# Fitting a nanobody to an MmcQ/YjbR family protein

Target, an MmcQ/YjbR family DNA-binding protein from Oenococcus oeni: MTNISLKSRIEHFQDFGNHLPHAKVYYREDWETLYFDLAGKMFGVMSLNAADNATVTLKGQPEANATLCEMYRDISAGYHMNKKHWIFIKLSTDELSDQEIEKMIENSYSLVFSNLSLSIRKSFAKVK

Starting nanobody: QVKLEESGGGLVQAGGSLRLSCAASGSLRGIMALGWFRQAPGKEREFVADIMTIGGETYYADSVKGRFTIYRDNYKNTVYLQMNSLKPEDTAVYYCNAYHPSKREDYWGQGTQVTVSS

Here is the predicted structure of the unmutated complex.
Amino acid sequence: MTNISLKSRIEHFQDFGNHLPHAKVYYREDWETLYFDLAGKMFGVMSLNAADNATVTLKGQPEANATLCEMYRDISAGYHMNKKHWIFIKLSTDELSDQEIEKMIENSYSLVFSNLSLSIRKSFAKVK
Amino acid sequence: QVKLEESGGGLVQAGGSLRLSCAASGSLRGIMALGWFRQAPGKEREFVADIMTIGGETYYADSVKGRFTIYRDNYKNTVYLQMNSLKPEDTAVYYCNAYHPSKREDYWGQGTQVTVSS
């Protein structure tokens, strides 16, 4: 995958994340990464720079994550946010479609959303 | 660059408790997580627990969940690992770790020995 195509993919997933209800995807200087934010909670991080080692890191159920890591060379267990709950996805992948990665982003969002306090979840339904 | 110094290791009987400390100095710029790994003789280094530097979310290995607690002090320069209900299987060198996601780099302390006798 070219760096131009990879840059477009990164921008696409940033835009996709920004369109999830109440979510924001923005660059964090303190972590030097794109941060997927839902009510102050992380549901992902993504490389800003379009390099061969660029990744998106997403939350998933431990059993599903284990299956994904077995199925795909371009998916690996997270190092530093509990290996069972987080996966790295290589963004230069030709194994995974954009739609498959979008579904994984949505799943990470949904897991974090379900763990928000009831008060926060009610406030989102009221505004929506 | 971040520097990490562990303390608090020692010899303890099974069922006992220890608290490990990790003093972080230097710049925490780019550091997403601070945490603990351990390495028993003849085994690979394994994840124990970490805490996100923003938001404070914590994660635990299944083998320590419910027994170990990771937390930071009010000034966020020291990370603690409270280890309760210790088992001989917890015997290892415990390493403090800092993770920089953009560099994909780990920074390690020197390690502190924890020995749990039966």

The target site includes Arg28, Glu32, Thr33, Tyr35, Val45, Thr55 and Phe88 on strands, and Asp30, Trp31, Tyr79, His80 and Asn82 in loops. Numbering is sequential along each chain, with no antibody scheme.

All structures and outcomes are computed, and none has experimental support. Each trial makes substitutions in the best design so far, so substituted residues are always the nanobody's and their contact partners the target's.

## CDR2 and the surface around target Trp31

Ile54 in CDR2 rests against target Arg28, Asp30 and Trp31. What does Ile54→Tyr do to binding?

Predicted binding becomes stronger, and the substitution is kept. Tyr54 retains Arg28 and Trp31 and trades Asp30 for Tyr35. Its broad ring probably suits these flat arginine and aromatic groups.

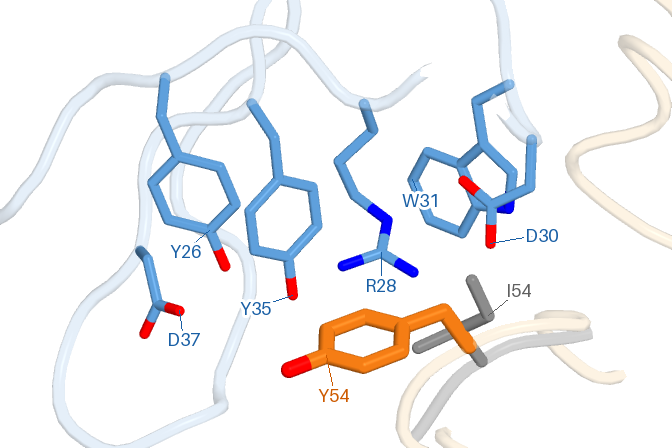
Ile54→Tyr, old side chain gray and new orange, with target residues including Arg28, Trp31 and Tyr35 in blue. These views use one predicted model apiece and draw its polar contacts as dashes; only those that persist from model to model count as bonds in the text.

Tyr54 lies against target Arg28, Trp31 and Tyr35, and CDR3's Pro101 against Thr33. Should I worry about Tyr54→Pro + Pro101→Arg?

Yes, binding is predicted to worsen greatly, and the pair is dropped. Arg101 hydrogen-bonds to Thr55 and Thr57, but Pro54 loses Tyr35, and nanobody His100 and Ser102 lose their bonds to Glu32. The losses apparently outweigh the gains.

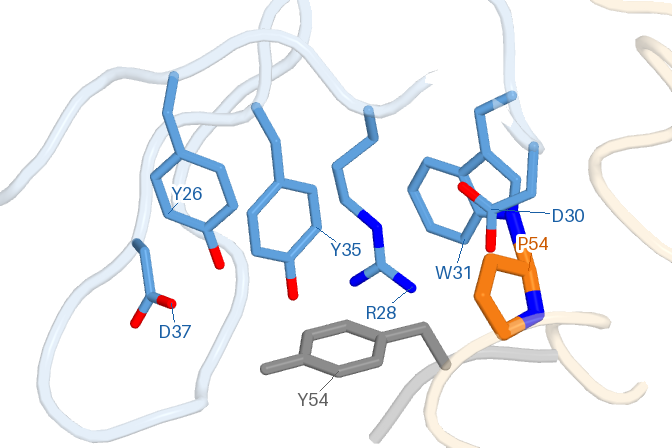
Tyr54→Pro beside target Arg28, Trp31 and Tyr35.

Tyr59 in CDR2 grazes target Met42, Met81, Asn82 and Trp86. Is Tyr59→Gln predicted to make a better binder?

No, it is predicted to be comparable, so tyrosine stays. Gln59 hydrogen-bonds to Asn82, perhaps offsetting a lost salt bridge between nanobody Asp62 and target Lys84.

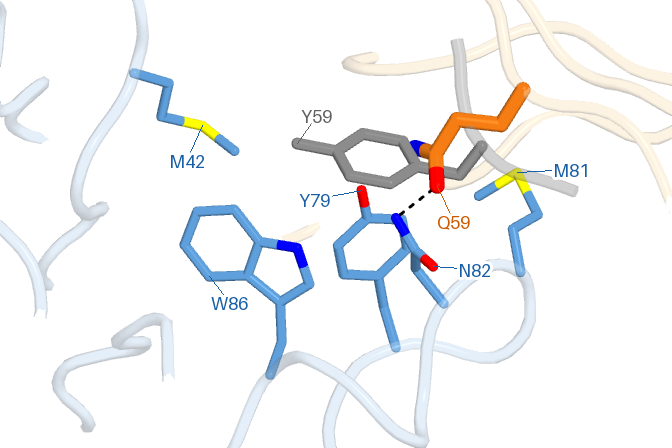
Tyr59→Gln beside target Met42, Met81, Asn82 and Trp86.

Would Tyr54→Lys, replacing the ring against target Arg28, Trp31 and Tyr35, leave binding unaffected?

No, predicted binding drops, and Tyr54 stays. Lys54 touches only Asp30 and Trp31, and nanobody Arg104 leaves target Phe88. A flexible, positive chain probably replaces a ring poorly beside Arg28.

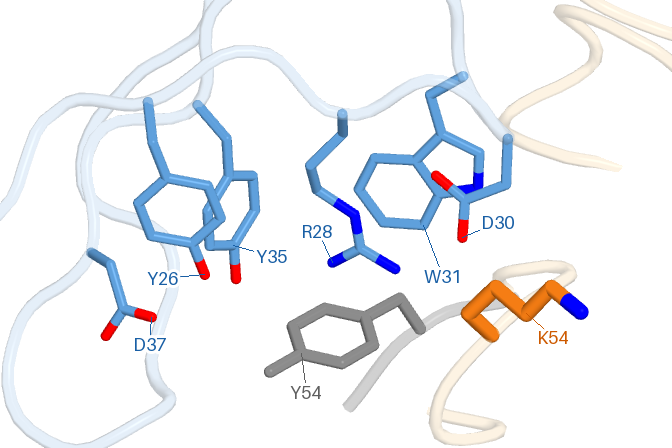
Tyr54→Lys beside target Arg28, Asp30 and Trp31.

In CDR2, Asp50 brushes target His80 and Met81, while Thr53 hydrogen-bonds to Trp31. What follows from Asp50→Gly + Thr53→Ile?

Predicted binding becomes much weaker, and neither is kept. The complex cannot be modelled reliably, so new contacts are unknown. Losing threonine's hydroxyl may matter, as may glycine's flexibility.

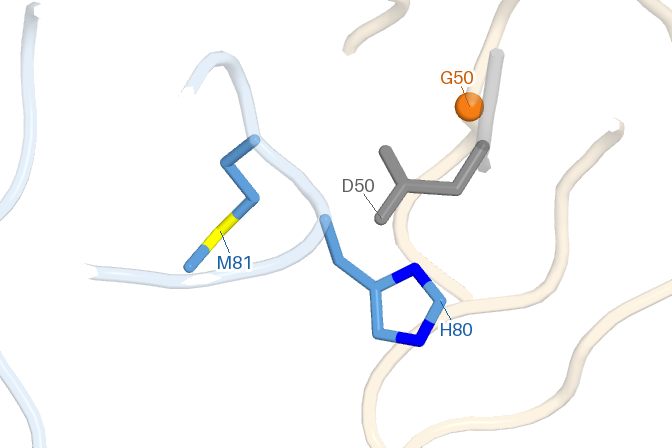
Asp50→Gly beside target His80 and Met81.

## The CDRs across the target's strands and loops

In CDR3, Pro101 touches target Thr33 and Asp106 touches Tyr79. Is Pro101→Ile + Asp106→Ser cause for concern?

No, binding is expected to improve, and both carry forward. Ile101 reaches Thr33, Val45 and Phe88, while Ser106 has no lasting partner and nanobody His100 loses its bond to Glu32. Added hydrophobic contact is a plausible reason, though neither substitution is tested alone.

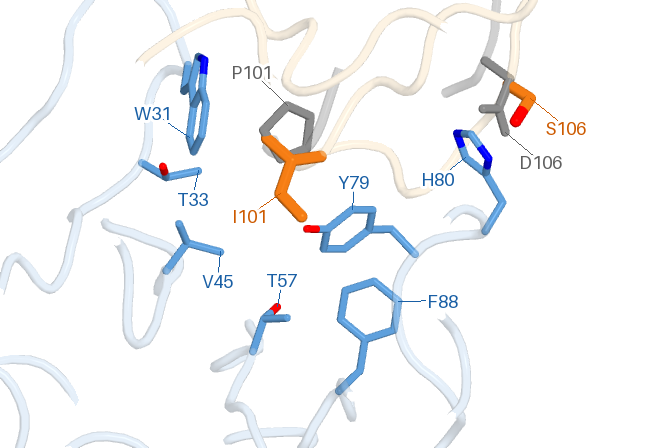
Pro101→Ile + Asp106→Ser beside target Thr33, Val45, Tyr79 and Phe88.

Tyr54 meets target Arg28, Trp31 and Tyr35, while Ser106 is unengaged. Does reverting with Tyr54→Ile + Ser106→Asp give a better binder?

No, it is predicted to be worse and is set aside. Ile54 keeps those partners and adds Asp30, and Asp106 hydrogen-bonds to His80, although nanobody Tyr59 loses Met81. The contacts do not readily explain the decline.

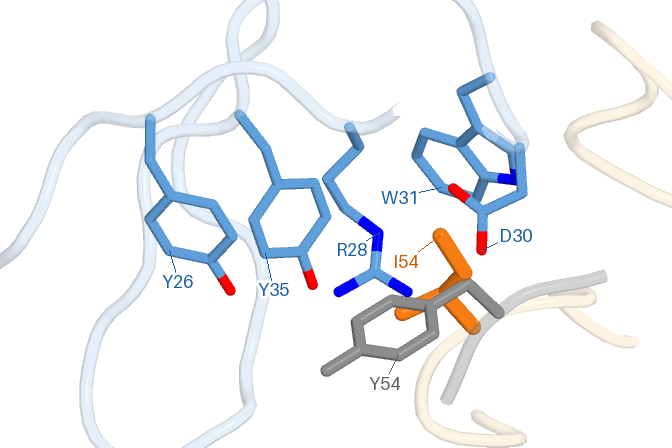
Tyr54→Ile beside target Arg28, Asp30, Trp31 and Tyr35.

CDR2's Met52 skims target Trp31 and Met42, and CDR3's Tyr99 rests on Tyr79 and His80. Is binding indifferent to Met52→Leu + Tyr99→Phe?

No, predicted binding rises, and both are kept. Leu52 settles against Trp31, Met42 and Met81, and Phe99 adds Phe88, though nanobody Phe47 loses Met81. Together they probably fit this nonpolar surface more closely.

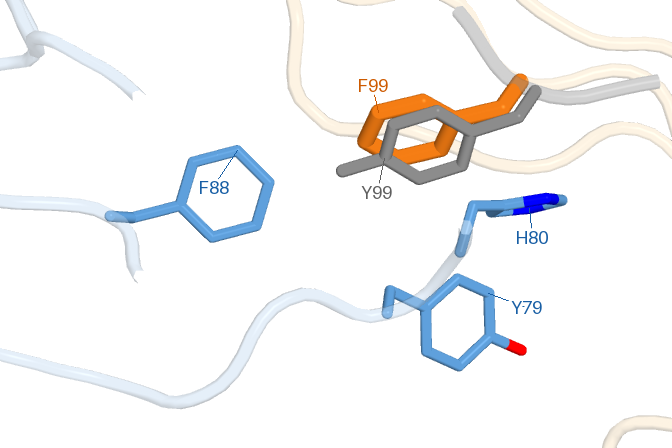
Tyr99→Phe beside target Tyr79, His80 and Phe88.

CDR1's Ile31 lightly contacts target Asp30 and Trp31, and Thr53 hydrogen-bonds to that tryptophan. How does Ile31→Ser + Thr53→Ile affect binding?

Predicted binding weakens sharply, and the pair is discarded. No dependable model of the complex emerges. Both trials containing Thr53→Ile end this way, which suggests that the threonine matters but does not isolate it.

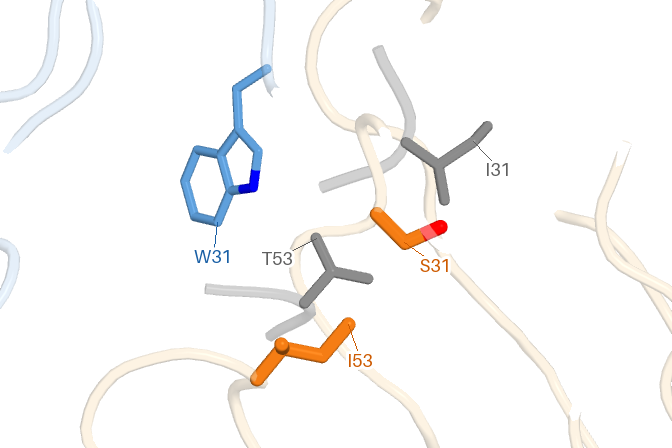
Ile31→Ser + Thr53→Ile beside target Trp31.

Tyr59 now leans on target Met81, Asn82 and Trp86, and CDR3's His100 grazes Glu32. Might Tyr59→Ser + His100→Asn wreck binding?

No, it is predicted to enhance it, and both are adopted. Neither new residue holds a steady contact. Nanobody Ile101 gains Trp31 and Ser102 hydrogen-bonds to Glu32, while nanobody Met32 loses Met81 and Leu52 loses Met42. Smaller side chains may let CDR3 seat better.

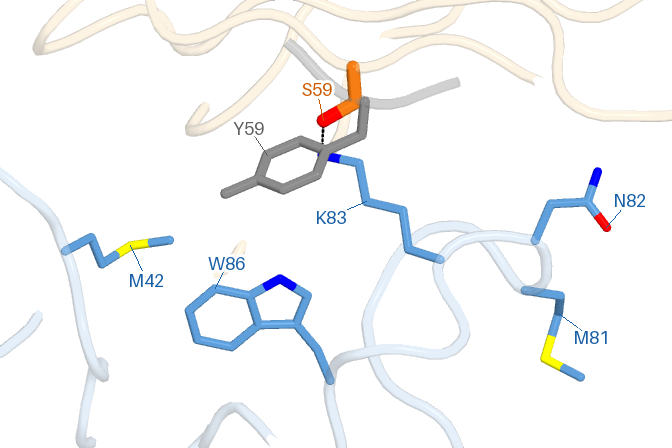
Tyr59→Ser beside target Met81, Asn82 and Trp86.

## CDR2 and CDR3 among the target's aromatic residues

Tyr54 contacts target Arg28, Trp31 and Tyr35, and CDR3's Arg104 lies along Thr55 and Phe88. Is Tyr54→Pro + Arg104→Gly the better binder?

No, it is predicted to be far worse and is dropped. Pro54 merely brushes Arg28 and Asp30, and Gly104 has no stable contact. Lost packing in both loops probably outweighs a new backbone hydrogen bond between nanobody Thr53 and target Trp31.

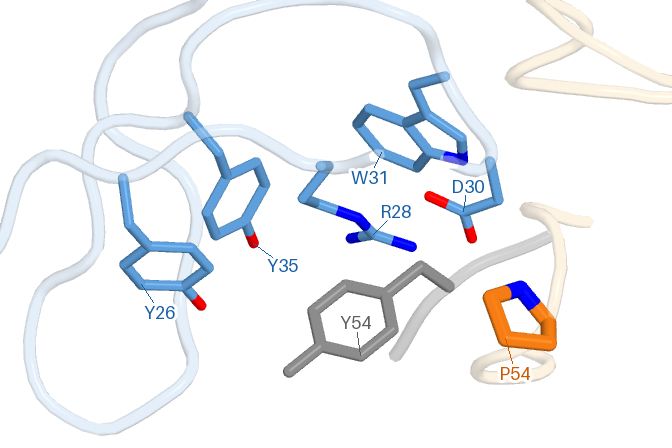
Tyr54→Pro beside target Arg28, Asp30, Trp31 and Tyr35.

Phe99 rests against target Tyr79, His80 and Phe88, and Tyr54 against Arg28, Trp31 and Tyr35. Would Tyr54→Ser + Phe99→Gly leave binding as it is?

No, predicted binding falls steeply, so both rings stay. Ser54 hydrogen-bonds to Arg28 and touches Trp31, but Gly99 finds no steady partner. The nanobody shifts, and CDR3 gains other contacts while its Ser102 loses target Glu32. The rings may help fix the nanobody's orientation.

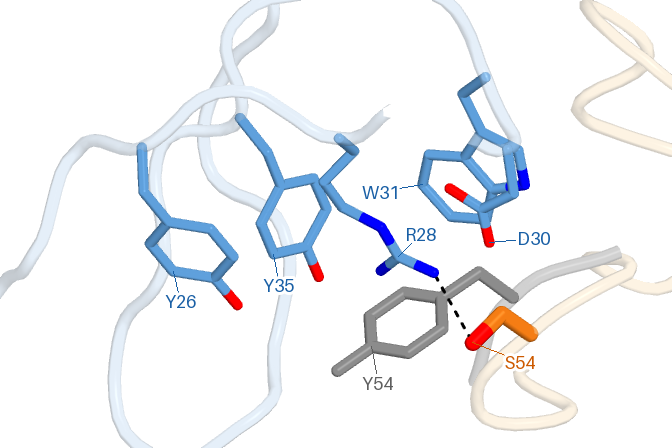
Tyr54→Ser beside target Arg28, Trp31 and Tyr35.

Ile101 sits against target Trp31, Thr33 and Val45, and Phe99 against Tyr79, His80 and Phe88. What consequence does Phe99→Tyr + Ile101→Val have?

Essentially none for predicted binding, and the pair is not kept. Val101 preserves isoleucine's partners, Tyr99 touches His80 and Met81, and nanobody Met32 regains Met81. Similar side-chain shapes probably explain the tolerance.

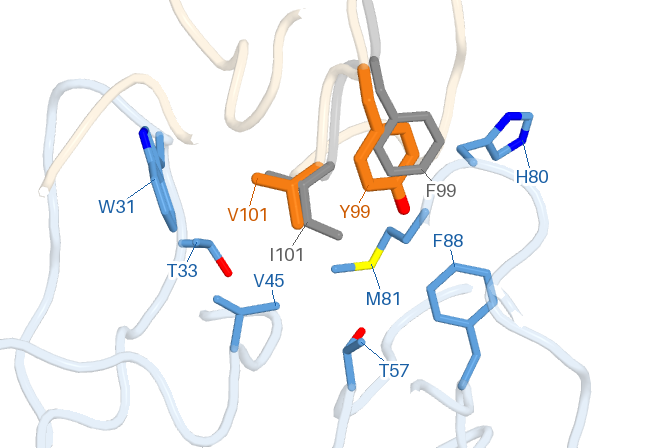
Phe99→Tyr + Ile101→Val beside target Trp31, Thr33, Val45 and His80.

Thr53 hydrogen-bonds to target Trp31, which Tyr54 touches along with Arg28 and Tyr35. Should Thr53→Tyr + Tyr54→Met worry me?

Yes, binding is predicted to suffer badly, and neither is retained. Tyr53 makes no lasting contact, and Met54 only skims Arg28 and Asp30. Nanobody Leu52 loses Trp31, and Phe99 loses Tyr79. CDR2's loosened hold on the tryptophan is a likely cause.

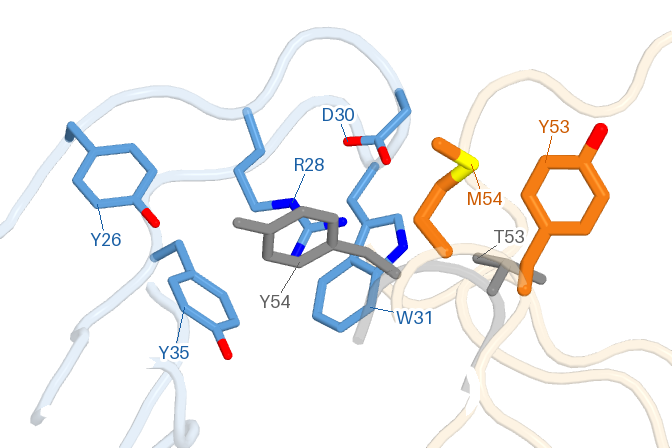
Thr53→Tyr + Tyr54→Met beside target Arg28, Asp30 and Trp31.

Ile101 fits against target Trp31, Thr33 and Val45. Does Ile101→Leu make a better binder?

No, it is predicted to be worse, and isoleucine stays. Leu101 touches Val45 and Phe88 but leaves Trp31 and Thr33. Nanobody Phe99 loses Phe88, Ser102 its bond to Glu32, and Arg104 its contact with Thr55. Branching next to the backbone, as in isoleucine and valine, seems to fit better.

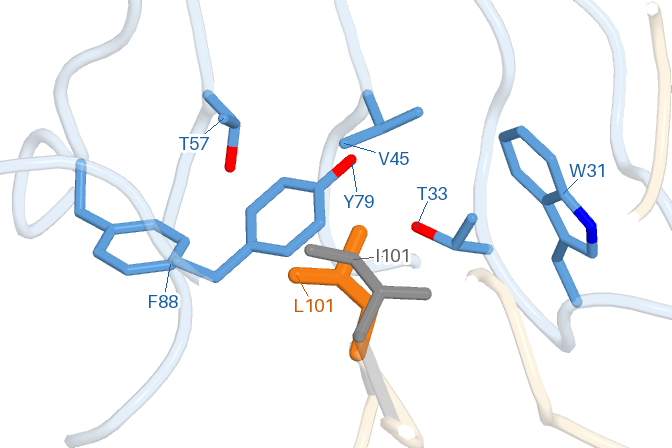
Ile101→Leu beside target Trp31, Thr33, Val45 and Phe88.

## The whole interface

The best design overall carries Met52→Leu + Ile54→Tyr + Tyr59→Ser + Tyr99→Phe + His100→Asn + Pro101→Ile + Asp106→Ser. It is predicted to bind far better than the start, with a confidently modelled interface.

Its sequence: QVKLEESGGGLVQAGGSLRLSCAASGSLRGIMALGWFRQAPGKEREFVADILTYGGETSYADSVKGRFTIYRDNYKNTVYLQMNSLKPEDTAVYYCNAFNISKRESYWGQGTQVTVSS

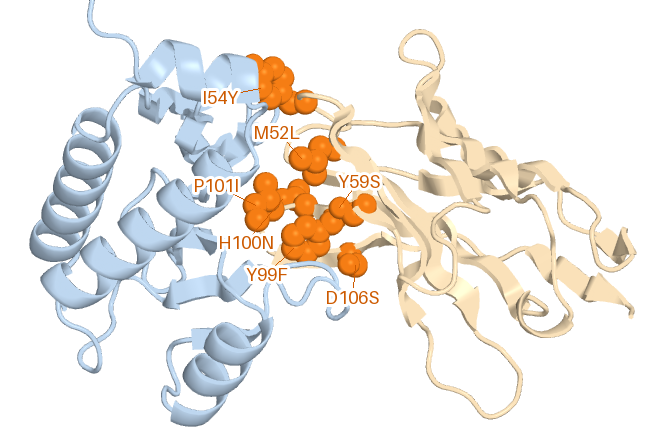
The final complex, target pale blue and nanobody pale orange, with side chains that differ from the start as orange spheres.

What does this target want from a binder?

The predictions favor surrounding target Trp31 with nonpolar side chains at nanobody positions 32 and 52, a hydrogen-bonding threonine at 53, and a tyrosine at 54 that also reaches Arg28 and Tyr35. In CDR3, they favor an aromatic ring at 99 against target His80 and a β-branched hydrophobic residue at 101 against Trp31, Thr33 and Val45.

Around this core, nanobody Arg29 forms a salt bridge and Ser102 a hydrogen bond with target Glu32. Nanobody Gly30 pairs backbones with target Asp30, and Arg104 covers Thr55 and Phe88. Small polar residues suffice at nanobody positions 59, 100 and 106.

The predictions argue against lysine at 54 and leucine at 101. On the less direct evidence of paired substitutions, they also disfavor replacing Thr53, placing other nonaromatic residues at 54, or reducing positions 50, 99 or 104 to glycine.